# Designing a minibinder for a peptidase MA-like protein

The target is a peptidase MA-like domain-containing protein from the Patescibacteria group, possibly just one domain of it: MPNINCFDVEISKNHRDIGNFLKATQGEFTDFFGIQAPMPSCFLIDSRKQFDEIWGKKTEDWQVAWVSDNNIFILKPEKFLEESSHNNQDNFWKILKHEYSHIYYRKLSGGINKPKWLNEGLAKYLAGQKAEEISLEDALDVTELHDDPGANKMIFPVGLFWVRFLLKNFGKDRMLHLIMGLKGNPSKKHFCDEFRKIYDFEFNKKELWNKIKGLTD

The starting binder is an 88-residue miniprotein: MNITMSDILELVRALLPVYPNFAGDFEAFFRFARPILAPEGVPEEQRRTVAKAIYIILPRRAFGPSLGELQGKTIEEIDREARRRLRQ

The two are predicted to dock like this:
Amino acid sequence: MPNINCFDVEISKNHRDIGNFLKATQGEFTDFFGIQAPMPSCFLIDSRKQFDEIWGKKTEDWQVAWVSDNNIFILKPEKFLEESSHNNQDNFWKILKHEYSHIYYRKLSGGINKPKWLNEGLAKYLAGQKAEEISLEDALDVTELHDDPGANKMIFPVGLFWVRFLLKNFGKDRMLHLIMGLKGNPSKKHFCDEFRKIYDFEFNKKELWNKIKGLTD
Amino acid sequence: MNITMSDILELVRALLPVYPNFAGDFEAFFRFARPILAPEGVPEEQRRTVAKAIYIILPRRAFGPSLGELQGKTIEEIDREARRRLRQ
């Protein structure tokens, strides 16, 4: 039987549910993405102080996890309420699933994390995270969200909007082919070329607006 | 066997002075650190997992936040930037 790493043994006494959850998630994501990815190691961070020590700076309330290689680092569930803006323990499970999706995205894309809006939007979608209302202007600014500009939180709600829009109106297969077509090339130009090839319209504000009008009538 | 993030950070602090000798060479780091990562009897895969966690954190502690983002980076990507900084 595959085992979660040595931290999962200690975690598994109170967190056998983490191992079981990640195993169930692996099954779900393997079905969704059509590829296999390894079971991640999960490292619980005991406090915001430890999180800050690792990052070498005072981290923001919303920062509770990240993934490096095949490793998820995440603030422990009991600290979500008092030490994060994710102010309940149930968000721990959604964030854990969110981070695991990045491992699948990176593998499917040939080793990249871009465009950031697609990667983060798909992670929110698969994790069942709540949609936020956004303006049309914000939605069309998706064309500016290819890279990780740091504190631009709009990547998450805008990414989720477009992932939901593309999945609903064009289906999963096209999105997966788009991601596979990136072939490890992180450039925005390459993304735009692949997008046009897969979806048959340009990735720009005018064409995106036209699709919203034409498909929401 | 049961190692916490506090244990990992203690090891990071202890290994920080020697990290420059191992930047860009995780296998050399693992061979050097192997005896102190976990007690005898801990499976080799688990020792390697602990070593990877430490090795992911070490470069940022050595070069500070200017090393860049941790999210989504592989050990190879982190190593490449660390080696670049050491050659300066």

In the starting model, binder helices 1 and 3 lie across a hydrophobic patch formed by target F43, I45, I54 and F73, with target Q50 and E53 offering polar contacts beside it. The binder loop after helix 3 passes target W55 and W66 and hydrogen-bonds to the backbone around target V67 to D69. All structures and binding effects here are computed, not measured, and may be mistaken. Mutations are always in the binder, and each design is made from and compared with the incumbent, the best design so far.

Design 1. E10→R/G64→S seems to diminish predicted affinity. Neither binder position, 10 in helix 1 or 64 in the loop, holds a steady target contact before or after. Elsewhere, binder N2 leaves target E10, and the backbone of binder G72 loses its hydrogen bond to target N113. The effect looks indirect, and this design cannot apportion it between the mutations.

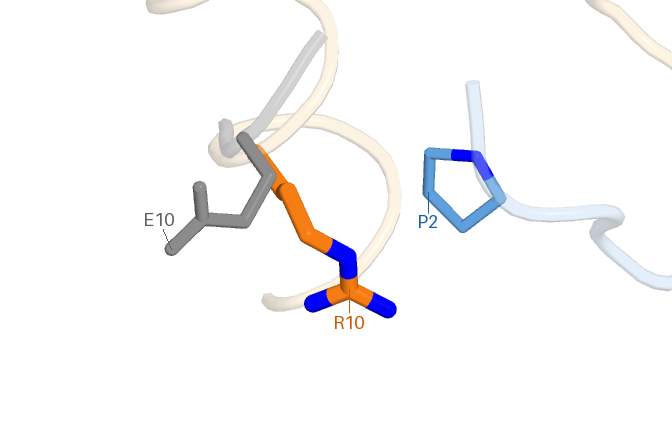
E10→R near target P2, with the old side chain in gray, the new one in orange and the target in blue. Each close-up shows one of several predicted models, with close polar atoms joined by dashes; some don't hold up in repeat predictions, and the text doesn't count them.

Design 2. I75→M is classed as neutral for predicted affinity. At the start of binder helix 4, isoleucine only grazes target D69, whereas methionine packs against it. The pose shifts, bringing binder I56 onto target N71 and binder R61 onto target I54, but binder Q71 loses its contacts with target W66 and V67, and binder N2 leaves target E10. Gains and losses apparently cancel, and the starting design remains the incumbent.

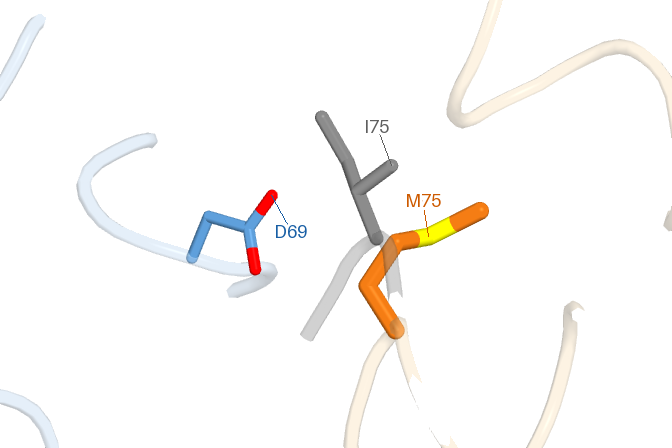
I75→M beside target D69, with the old binder superposed on the new pose.

Design 3. With A53→V/R61→K, both in helix 3, binding is expected to be much poorer. Valine sits on target F43 and F73 as alanine did, but its branched side chain may crowd them and suits a helix less well. Lysine still touches target E53, though a hydrogen bond to the backbone replaces arginine's salt bridge. Binder M5 also comes off target Q50. Either mutation could be responsible.

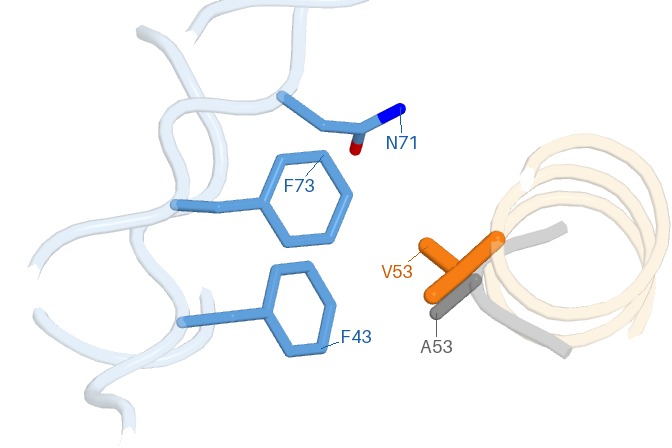
A53→V with target F43, N71 and F73.

Design 4. Upon N2→Q/M5→L, the complex is predicted to form less readily. In the binder's N-terminal loop, glutamine keeps asparagine's contact with target E10. In helix 1, leucine retains target I45, Q50 and I54 but no longer reaches F43 or F73. Losing methionine's long, flexible reach is the plausible cause, although the two mutations are not separated.

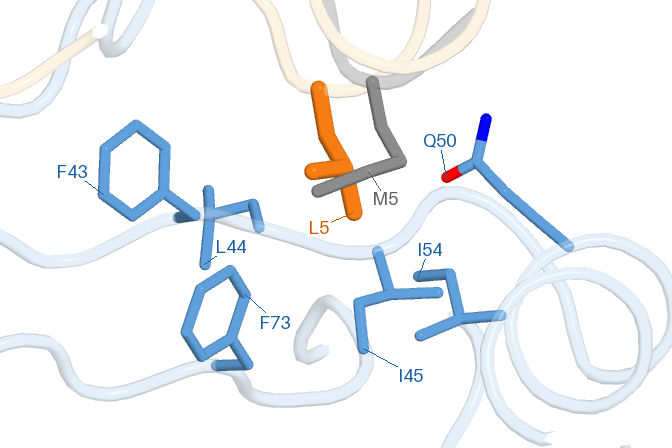
M5→L among target F43, I45, Q50, I54 and F73.

Design 5. The short version for G64→S alone is much weaker predicted binding. Neither residue makes steady contact with the target, yet the loop's contacts rearrange. Binder L67 gains target W55 and K57, while binder Q71 and G72 lose their hydrogen bonds to target V67 and N113, respectively. Glycine probably permits a backbone conformation that serine disfavors, which could also account for design 1.

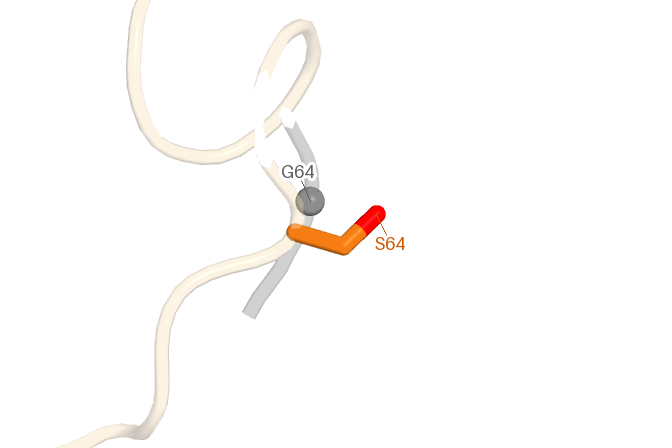
G64→S, with no target residue close enough to draw.

Design 6. N21→R seems to leave predicted affinity intact. This helix 1 position has no steady target contact as either residue, so the added charge has no evident partner. Binder N2 slips off target E10 again, apparently at little cost, and the incumbent stays.

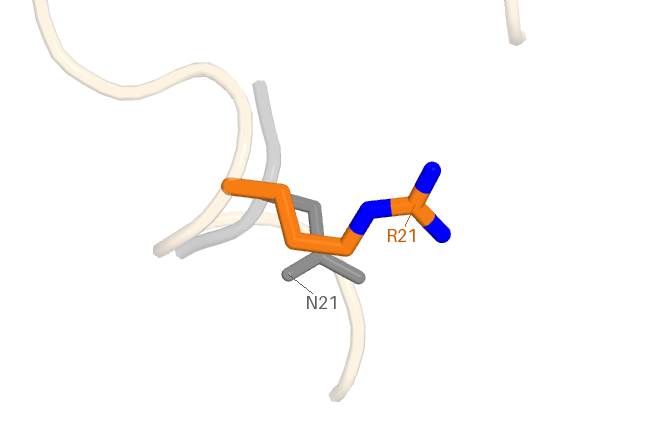
N21→R, with no target residue near enough to show.

Design 7. The I3→F/R13→Q mutant falls in the affinity-reducing class, as modelled. In the N-terminal loop, phenylalanine packs on target F7, which isoleucine only brushed. In helix 1, the shorter, neutral glutamine gives up arginine's salt bridge to target E53 and finds no replacement. The lost charge pair may outweigh the new aromatic contact, but neither mutation is tested alone.

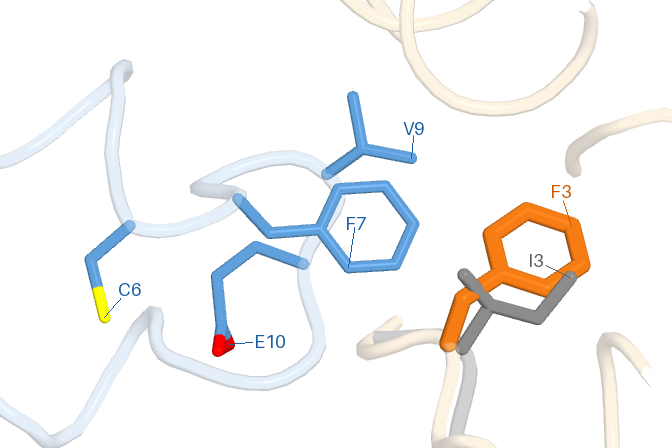
I3→F beside target C6, F7, V9 and E10.

Design 8. If I8→F/I57→V is introduced, binding is likely to be poorer. Phenylalanine in helix 1 keeps target F43 and adds F73, while valine in helix 3 still touches target I54. However, binder M5 and A53 both lose target F73, and M5 loses target I54 too. New contacts with target M1 and I4 do not compensate. The larger ring may displace its neighbors, or the smaller valine may loosen the packing.

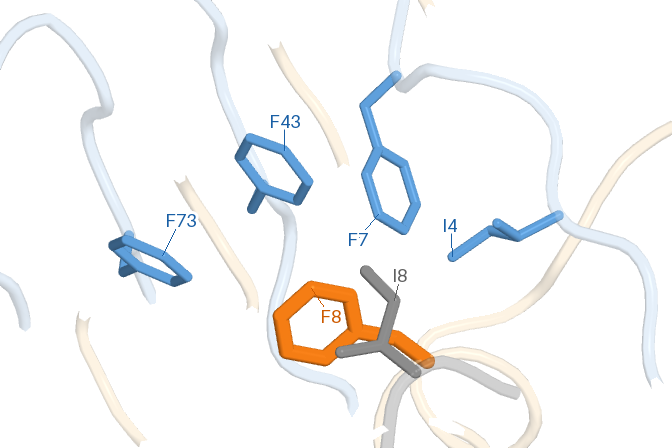
I8→F with target I4, F7, F43 and F73.

Design 9. Upon A53→E/L70→V, the complex is predicted to form far less readily. No reliable pose emerges, so there are no new contacts to read. In the incumbent, binder A53 faces target F43 and F73, where a carboxylate would be costly to bury. Binder L70 rests on target W55 and W66, which a shorter valine might not reach. Both are reasonable suspects.

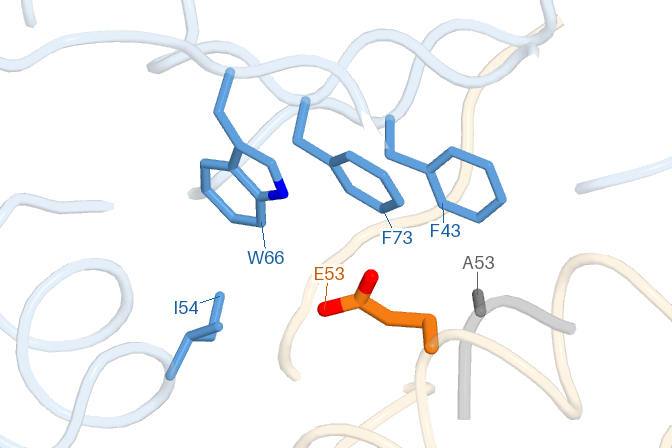
A53→E with target F43, I54, W66 and F73.

Design 10. For R60→I/I75→M, the forecast is better binding. Arginine 60, in helix 3, packed on target W55 and hydrogen-bonded to its backbone, but also put a positive charge near target K57. Isoleucine removes that charge and packs on target I54, W55 and W66. Methionine 75 again meets target D69, and binder L67 gains target F51, though binder M5 loses target F73 and binder G72 loses target N113. Since I75→M alone was neutral in design 2, R60→I probably supplies the gain through better hydrophobic fit and less repulsion. Both mutations carry forward in the new incumbent.

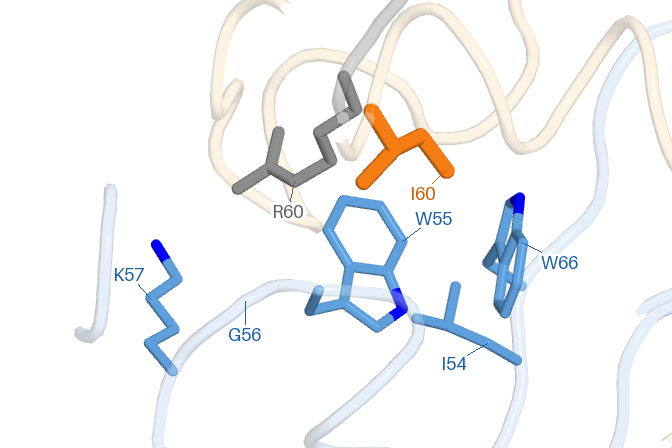
R60→I among target I54, W55, K57 and W66.

Design 11. L70→M appears to enhance predicted affinity. Both side chains pack on target W55, so the local contacts do not explain the gain. Farther along the binder, G72 recovers its backbone hydrogen bond to target N113 as Q71 loses its own, and the M75 backbone bonds to target D69. Binder I3 also settles on target F7. The more flexible methionine may let the loop seat better. This design becomes the incumbent.

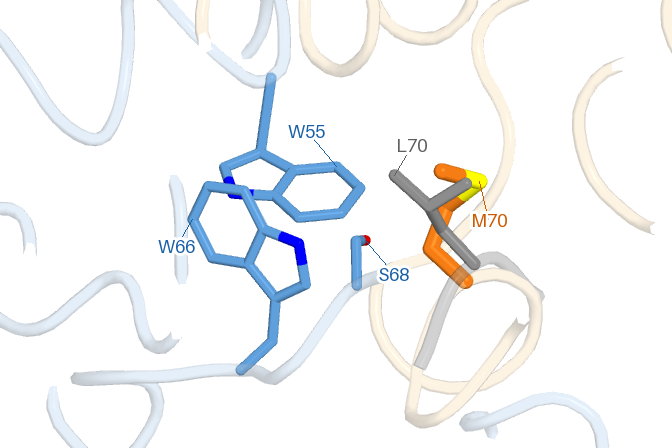
L70→M beside target W55, W66 and S68.

Design 12. Q71→N/G72→D is predicted to be affinity-reducing. In the loop, glutamine 71 packed on target W66 and H102 and hydrogen-bonded to target E99 and the V67 backbone. Glycine 72 bonded through its backbone to target V67, R106 and N113. The replacements make only backbone hydrogen bonds to target N113, and binder K73 loses its backbone pairing with target D69. Asparagine may be too short, aspartate may distort the loop, or both.

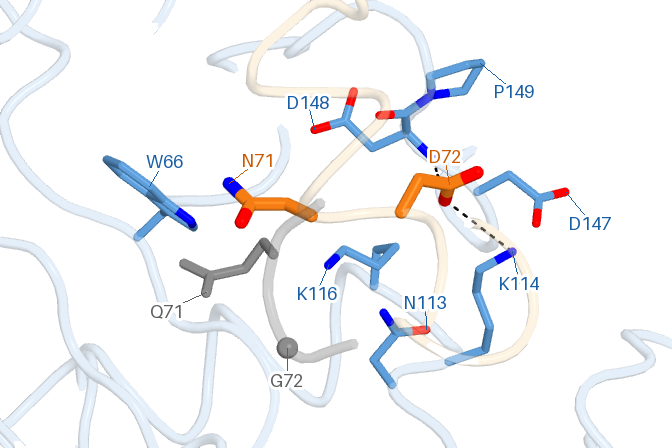
Q71→N/G72→D with target W66, N113, K114 and K116.

Design 13. With D7→E, binding is likely to be comparable. Aspartate in helix 1 touches target I4, while glutamate keeps the charge but makes no steady contact. That contact seems to contribute little, and the incumbent is retained.

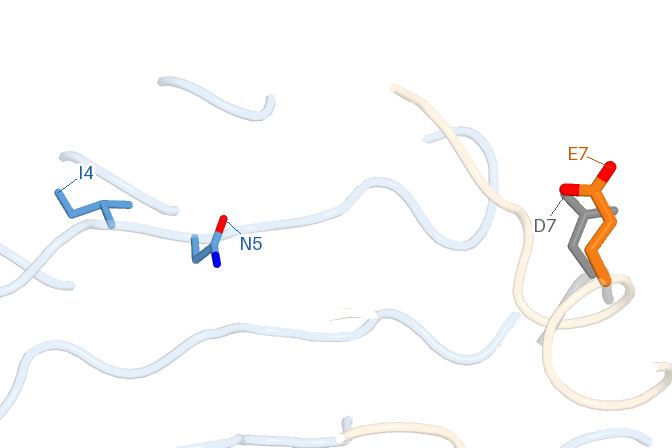
D7→E near target I4 and N5.

Design 14. After N2→T/I60→F, the modelled complex forms much less readily. Position 2 only skims the target, at C6 before and at D8, E10 and N14 afterwards. Phenylalanine 60 keeps target W55 but loses I54 and W66, and binder L67 comes away from target F51, W55 and Q63. A new salt bridge from binder K52 to target D69 does not rescue it. The rigid ring probably fits badly where isoleucine nestled, though N2→T cannot be cleared.

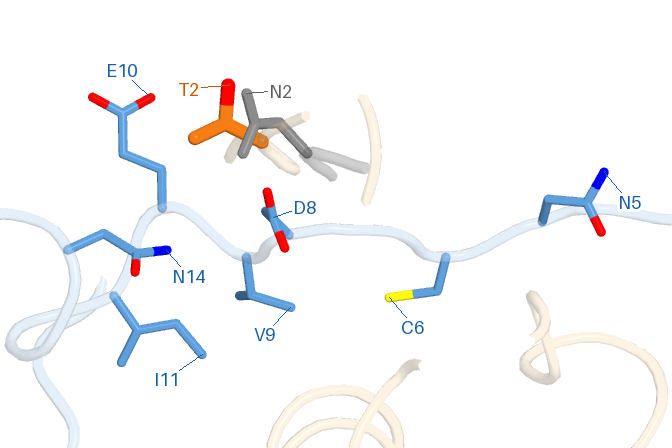
N2→T with target C6, D8, E10 and N14.

Design 15. For E77→Q, the prediction is little or no change. Glutamate 77 in helix 4 formed a salt bridge with target R106 in the starting design, but in the incumbent it merely grazes target G111 and N113. Glutamine hydrogen-bonds to the target G111 backbone, while binder I3 leaves target F7. The charge appears dispensable here, and the incumbent stands.

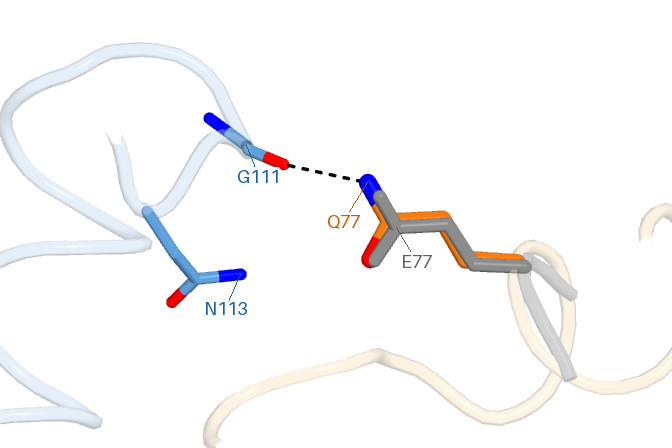
E77→Q beside target G111 and N113.

The best design overall is design 11, carrying R60→I/L70→M/I75→M. Its interface is modelled with confidence, and it is predicted to bind far better than the starting design.

Its sequence is: MNITMSDILELVRALLPVYPNFAGDFEAFFRFARPILAPEGVPEEQRRTVAKAIYIILPIRAFGPSLGEMQGKTMEEIDREARRRLRQ

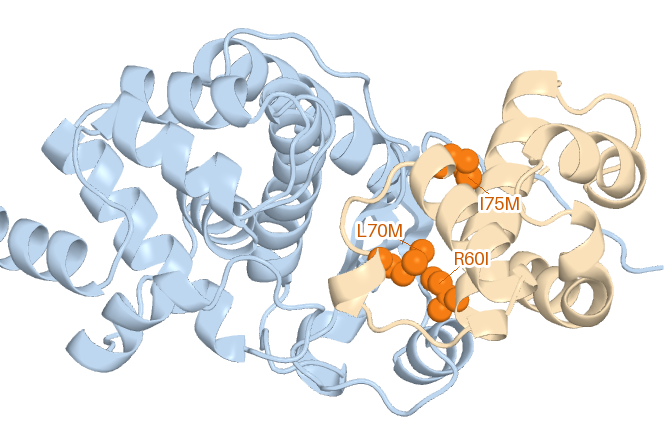
The whole final complex, with the target in pale blue, the binder in pale orange and the side chains that differ from the start as orange spheres.

For this target, the predictions favor a closely fitted hydrophobic face. The clearest case is a branched aliphatic side chain at binder position 60, against target I54, W55 and W66, supported by methionine at binder 70 on target W55. They also favor retaining binder M5, I8, A53 and I57 over the patch running from target F43 and F73 to I45 and I54, and binder R13 and R61 beside target E53, although that evidence comes from paired mutations.

In the binder loop, the predictions favor glycine at 64, along with Q71 and G72, whose hydrogen bonds anchor it around target V67, E99 and N113. Binder positions 7, 21, 75 and 77 tolerate the substitutions tried. The changes they suggest avoiding are aromatic bulk at binder 8 or 60, bulk or charge at binder 53, a positive charge close to target K57, and replacing a loop glycine just because it makes no contact.